Reshaping a minibinder against a bacterial transcriptional activator domain

The binder covers a mostly helical surface, where a patch of valine, methionine, alanine and leucine side chains is bordered by acidic residues. This surface belongs to a bacterial transcriptional activator domain-containing protein from Lachnospiraceae bacterium MD335. All structures and binding effects described here are computed, not measured.

Target sequence: MGRDPKWKKFAELTARCYKEAENGNTLNACWNDAFNALMDVIMQERAADSGFARELGDLEQLTDFKFNIVGVVLDYFDRLWQVGDYQTICTNGDRIISAFDWRVESSSAIRLRVVNALMKLGRRDAAVAYCMEWMKAEPEDVNAVMTKEALLTDTEEDS

Starting binder: MSLLFEDGFSEEEAEEWKEENKELVEEKLEELQEKYPKFFSKDNKSIFDDFLFTKYLIYQAKK

In silico complex, binder last:
Amino acid sequence: MGRDPKWKKFAELTARCYKEAENGNTLNACWNDAFNALMDVIMQERAADSGFARELGDLEQLTDFKFNIVGVVLDYFDRLWQVGDYQTICTNGDRIISAFDWRVESSSAIRLRVVNALMKLGRRDAAVAYCMEWMKAEPEDVNAVMTKEALLTDTEEDS
Amino acid sequence: MSLLFEDGFSEEEAEEWKEENKELVEEKLEELQEKYPKFFSKDNKSIFDDFLFTKYLIYQAKK
């Protein structure tokens, strides 16, 4: 599974992404390509098997833990945040969240990044609505309630 | 689970912010413990720090 040609592109792109990051490259192109390569693998496998890897963590087991896929995904969104591409966080956050069932693990690490991107875009009402949809989709996830209530709690420094 | 955006994060600023907002957030957390007892249990001592940190991240995103 980890030596499958479908994973080769993802592996090569992620290795390049981390090497370029060590060299101070601030461009997002390789990170976007790595994320799209991951989504392409998921799409191809789902076309042949609709039950393929219904949890994000299943992908790591299928690759015999040769890839820290969760870590790569989070580093990608953190890179988008670093360069100020908040809209792509929202768009691609929705893509990866929609790809899995999230019955075993929480989507909160990704969803909080989307919420904060919405806030950076000045869309507080959309961020609250996003948390309400999150509560419906993952009713056992305390992070959805916590994030919604944090958005609604005014502090002295909030406008 | 990690809620951190490591670039731009200041541990000193986050700690100061938590102290400035602690009493207000603690009152809210008590309300949430009544409203959502399933999630905000008194036996979960880290939930208060998680709530404070989540609020800090949202404040930083708005800033």

The binder has 63 residues, arranged as two helices and their loops. Below, residues numbered up to 63 are the binder's, and all higher numbers are the target's. Each step modifies the current lead, the best design so far.

Step 1 makes E20N and F39I, and predicted affinity stands above that of the starting design. In helix 1, E20 sits near the target's like-charged E157, whereas neutral N20 only grazes E156 and E157, plausibly relieving repulsion. Loop residue F39 touches E140, V142 and V145; I39 keeps only V142, and the K38 salt bridge to E140 disappears. Both substitutions carry forward.

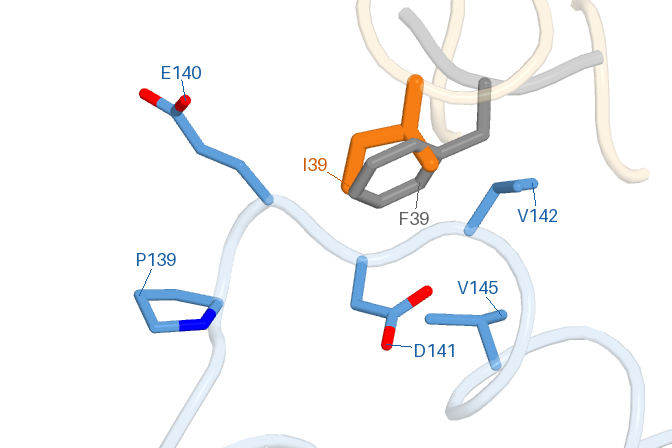
F39I near target E140, V142 and V145, with the old side chain gray, the new one orange and target residues blue. These views use one predicted model apiece and draw its polar contacts as dashes; only those that persist from model to model count as bonds in the text.

Under step 2's Y36F and I39M, interaction with the target is predicted to be disfavoured. Both loop residues gain neighbours: F36 adds V142 to V145, and M39 adds E140 and D141 to V142. The binder also sits differently, and these contacts alone do not explain the loss. Neither substitution is kept.

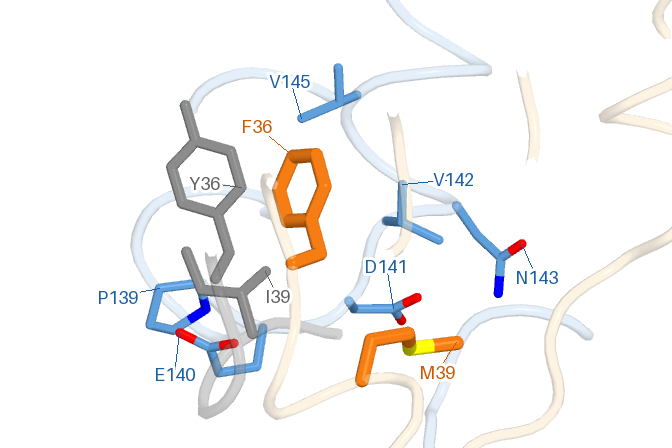
Y36F and I39M near target E140, V142 and V145, with the old binder overlaid on the new pose.

Step 3 tries Y36V with K55R, and the better predicted binder is the current lead, by far. In the lead, Y36 rests on V145, while K55 in helix 2 hydrogen-bonds to the backbone of A150 and T153 and pairs with D158. The variant cannot be placed reliably. Valine may be too short, or arginine may fit poorly.

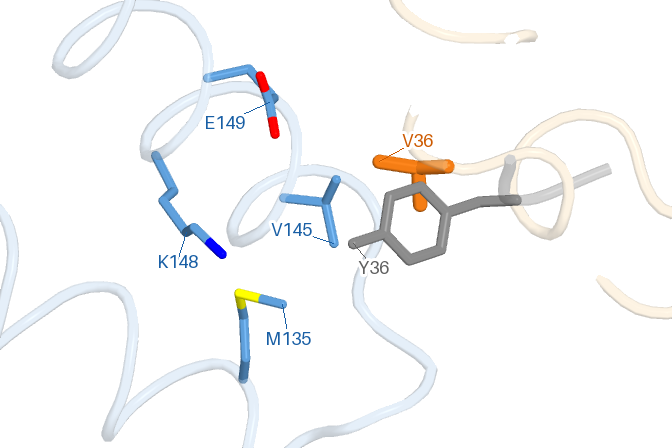
Y36V near target M135, V145 and E149.

Following K55R and I58K in step 4, computed affinity turns out much lower. I58, in helix 2, lies against M119, A150 and L151, a nonpolar setting where lysine's charge would probably be costly. The variant has no dependable pose, and K55R could share the blame, so the lead stays.

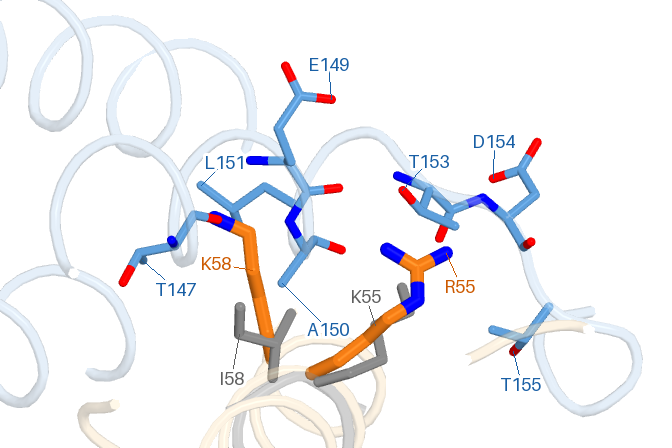
I58K and K55R near target A150, L151 and T153.

In step 5, L57F, I58A and K62R produce far looser predicted binding than the current lead. These helix 2 substitutions replace L57, which brushes L112 and N116, the well-packed I58, and K62, which touches M119 and pairs with D158. With no trustworthy new pose, the cause remains open, and the set is dropped.

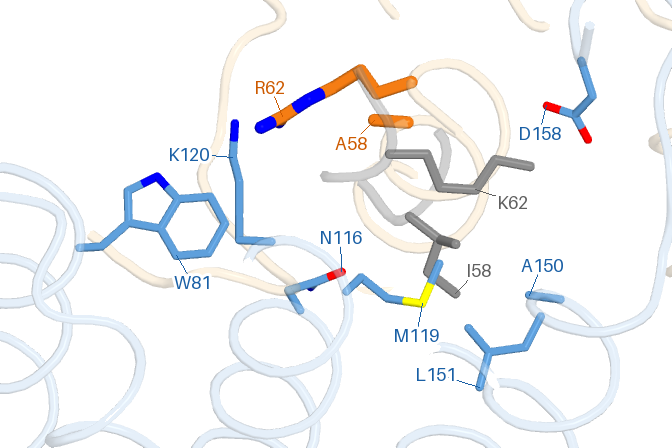
I58A and K62R near target M119, A150, L151 and D158.

Step 6's L32Q and F51L variant, set against the current lead, is modelled as a much weaker binder. L32 in helix 1 and F51 in helix 2 both lean on E149, and F51 also covers A150. Adding polarity and removing a ring may undermine this shared packing, though the variant's placement is uncertain. It is discarded.

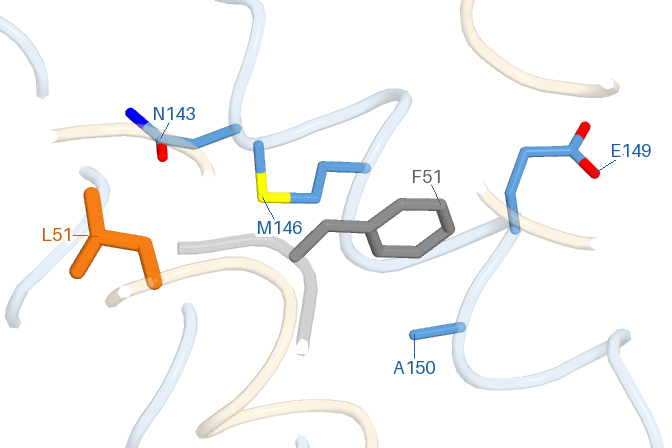
F51L near target M146, E149 and A150.

After L4V, Y36R and I47Y in step 7, predicted affinity stands far below that of the current lead. Loop residue L4 has no consistent partner, but Y36 covers V145 and I47, in helix 2, meets M146. A charge and a bulky ring may suit those nonpolar spots poorly, although no reliable pose confirms this. None is kept.

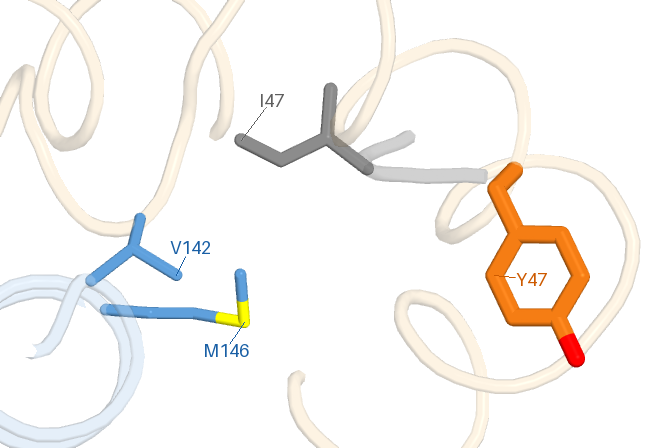
I47Y near target V142 and M146.

Under K28V and L57D in step 8, the interaction is expected to be disfavoured. K28 in helix 1 forms a salt bridge with E149, while V28 merely brushes T153. D57 skims N116 without leucine's light touch on L112. Either loss could outweigh a new contact between L4 and W81, and the lead is unchanged.

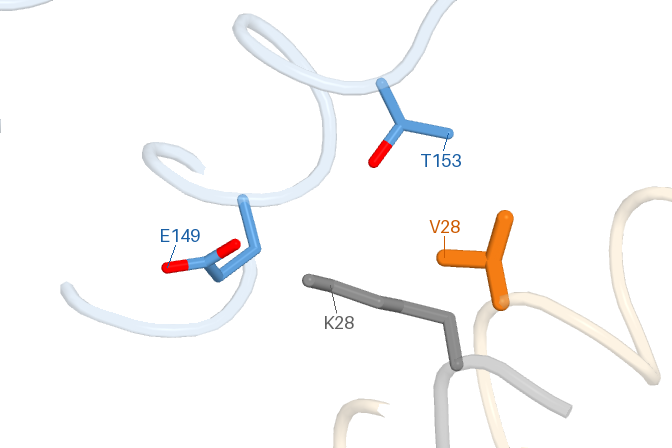
K28V near target E149 and T153.

Step 9 combines E6R, I39T and I47V, and of the two designs, the current lead is predicted to bind far better. In the lead, loop residue E6 lies on W81, I39 on V142 and I47 on M146. Shrinking both isoleucines may thin the hydrophobic contact, but the rejected variant has no settled pose to inspect.

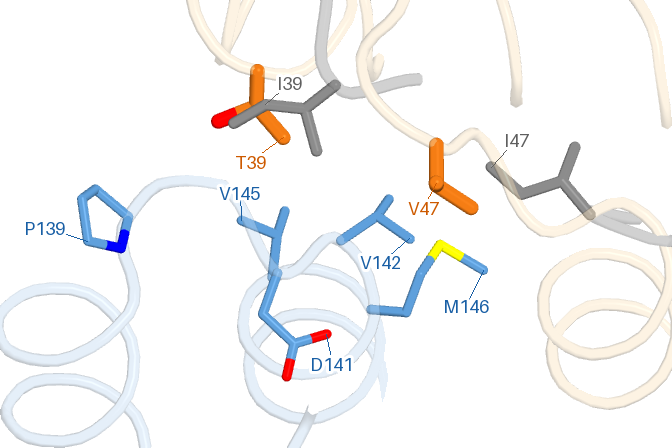
I39T and I47V near target V142 and M146.

Following W17F, K55M and K62R in step 10, computed affinity turns out higher. F17 in helix 1 keeps tryptophan's contact with E157 and adds T155. M55 still lies against A150 and T153 but gives up lysine's hydrogen bonds and salt bridge. R62 retains M119 and the D158 salt bridge while adding hydrogen bonds to the backbone of A150, L151 and T153. Arginine, with its several donors, seems to take over the polar role of position 55. K28 loses its bridge to E149, yet the three substitutions advance together.

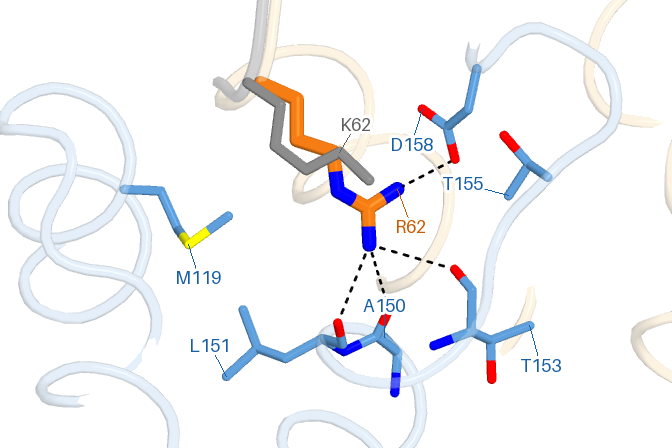
K62R near target M119, A150, L151, T153 and D158.

In step 11, S2D, L4R and L57F produce roughly equivalent predicted binding. Loop position 2 remains unengaged. R4 trades leucine's contacts with L112 and R113 for G71, L74 and a salt bridge to D75, while F57 extends from L112 to R113 and N116. The binder shifts and F17 loses T155 and E157, so gains and losses may cancel. The lead stays.

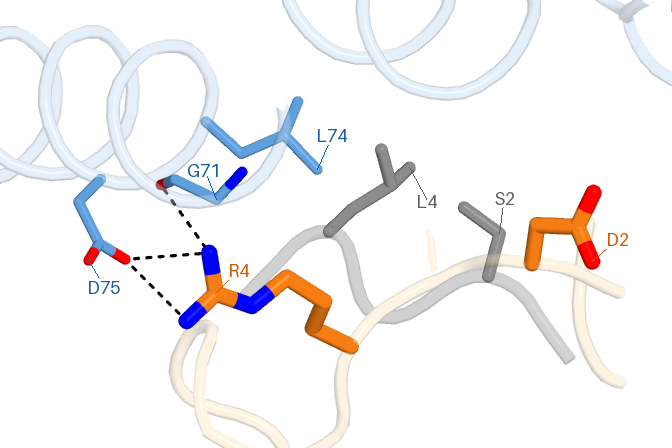
L4R and S2D with target G71, L74 and D75, the old binder overlaid on the new pose.

Step 12's F17M, Y36W and I58M variant is a far weaker predicted binder than the current lead. All three sites provide packing in the lead: F17 on T155 and E157, Y36 on M135 and V145, and I58 on A150 and L151. The replacements remain hydrophobic, suggesting that shape matters too, but their contacts cannot be assigned. They are dropped.

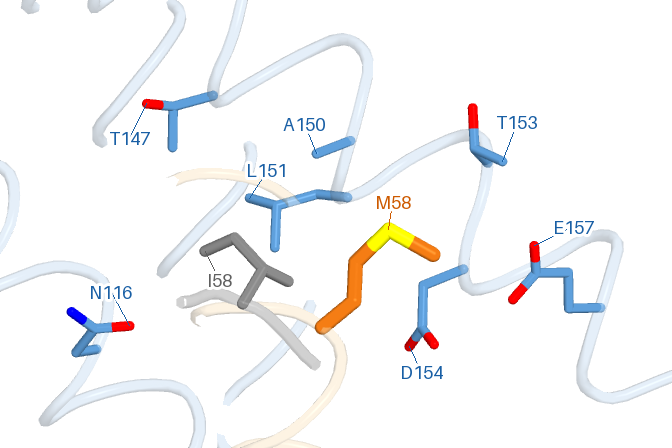
I58M near target A150 and L151.

After L4R and T54I in step 13, predicted affinity stands above that of the current lead. T54 in helix 2 touches only T147, whereas the larger, nonpolar I54 also reaches L112 and M146. R4 gives up leucine's packing and just grazes D78 and R113, and K28 regains its salt bridge. I54 looks the likelier contributor, though it is not tested alone. Both are kept.

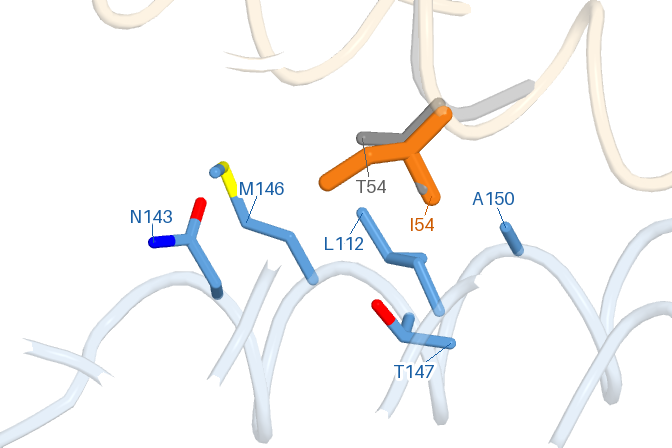
T54I near target L112, M146 and T147.

Under S2P and D7E in step 14, the modelled interaction is essentially unaffected. In the opening loop, P2 settles on L74 where serine only brushed A109, and E7, like aspartate, hardly engages Q82. M1 picks up V70 and I110, but the extra contacts bring no clear benefit, and the lead stays.

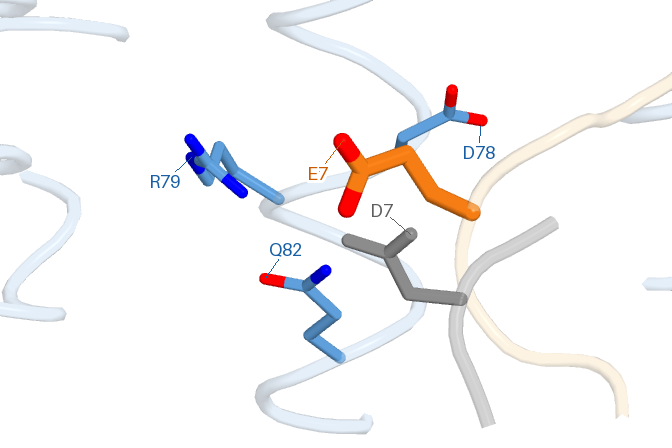
D7E near target D78, R79 and Q82.

Step 15 pairs I47L with L57F, and the better predicted binder is the variant. L47 touches V142 and M146 more lightly than isoleucine does. L57 scarcely reaches N116, while F57 lies against L112, R113 and N116, with a backbone hydrogen bond to N116. The broad ring plausibly helps here, although steps 5 and 11 show that it guarantees nothing in other company. Both substitutions carry forward.

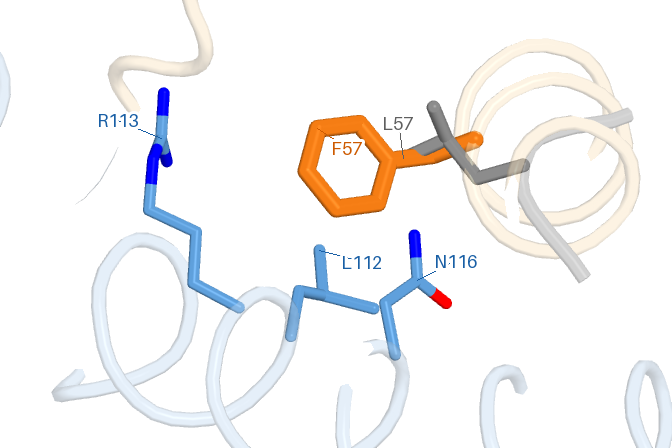
L57F near target L112, R113 and N116.

Following L32Q and I39A in step 16, expected affinity turns out lower. Q32 gains a hydrogen bond to E149 but loses leucine's contact with M146, and A39 only skims the surface where I39 rests on E140 and V142. The hydrogen bond apparently fails to repay the lost packing, so neither is kept.

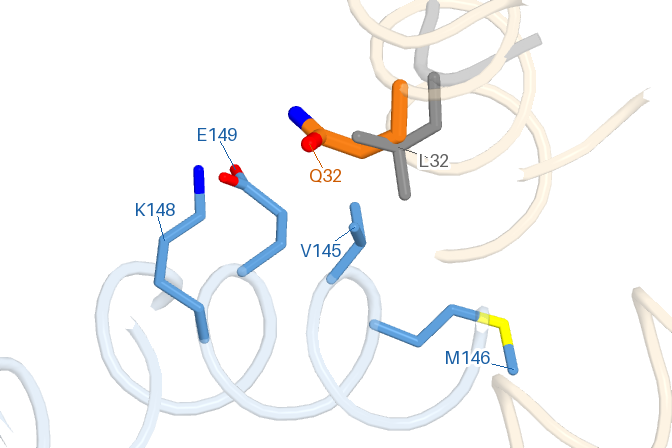
L32Q near target V145, M146 and E149.

In step 17, R4Y, Y56F and I58A produce tighter predicted binding. R4, which in the current lead reaches G71, L74 and D75, gives way to a tyrosine with a backbone hydrogen bond to R113. Position 56 in helix 2 has no steady partner either way, and A58 keeps A150 but loses L151. Elsewhere, M1 settles onto V70, L74 and I110, and E6 leaves the like-charged D78. The gain may therefore come from a rearranged opening loop. All three are kept, including I58A, which was rejected with different partners in step 5.

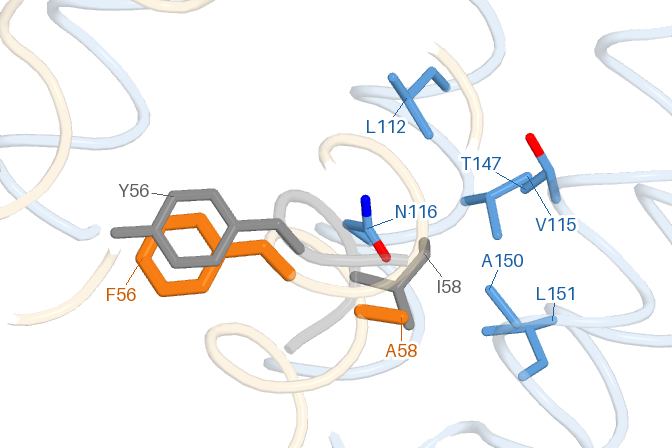
I58A and Y56F with target N116, A150 and L151.

This design is the best overall, with a confidently modelled interface and far better predicted binding than the start.

Final binder: MSLYFEDGFSEEEAEEFKENNKELVEEKLEELQEKYPKIFSKDNKSLFDDFLFIMFFAYQARK

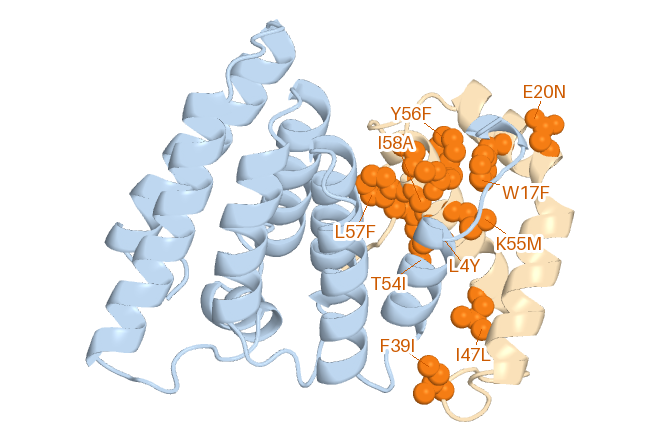
The final complex, with the target pale blue, the binder pale orange and side chains that differ from the start as orange spheres.

For this target, the predictions favour hydrophobic cover from V142 to A150, supplied by binder L32, Y36, I39, F40, L47, F51, I54 and M55. They also favour an aromatic F57 against L112, R113 and N116, and in that setting alanine suffices at position 58. At the acidic edge, the favoured combination is F17 and neutral N20 beside E157, with R62 pairing with D158 and bonding to the target backbone. The opening loop extends the interface through M1 on V70 and I110, L3 on L112, and F5 and F9 on W81.

The predictions disfavour variants that replace Y36, shrink F51, make position 32 polar, put small residues at 39, place arginine at 55, or add charge at 57 or 58. Each of these preferences comes from combined substitutions, so it may depend on the surrounding sequence.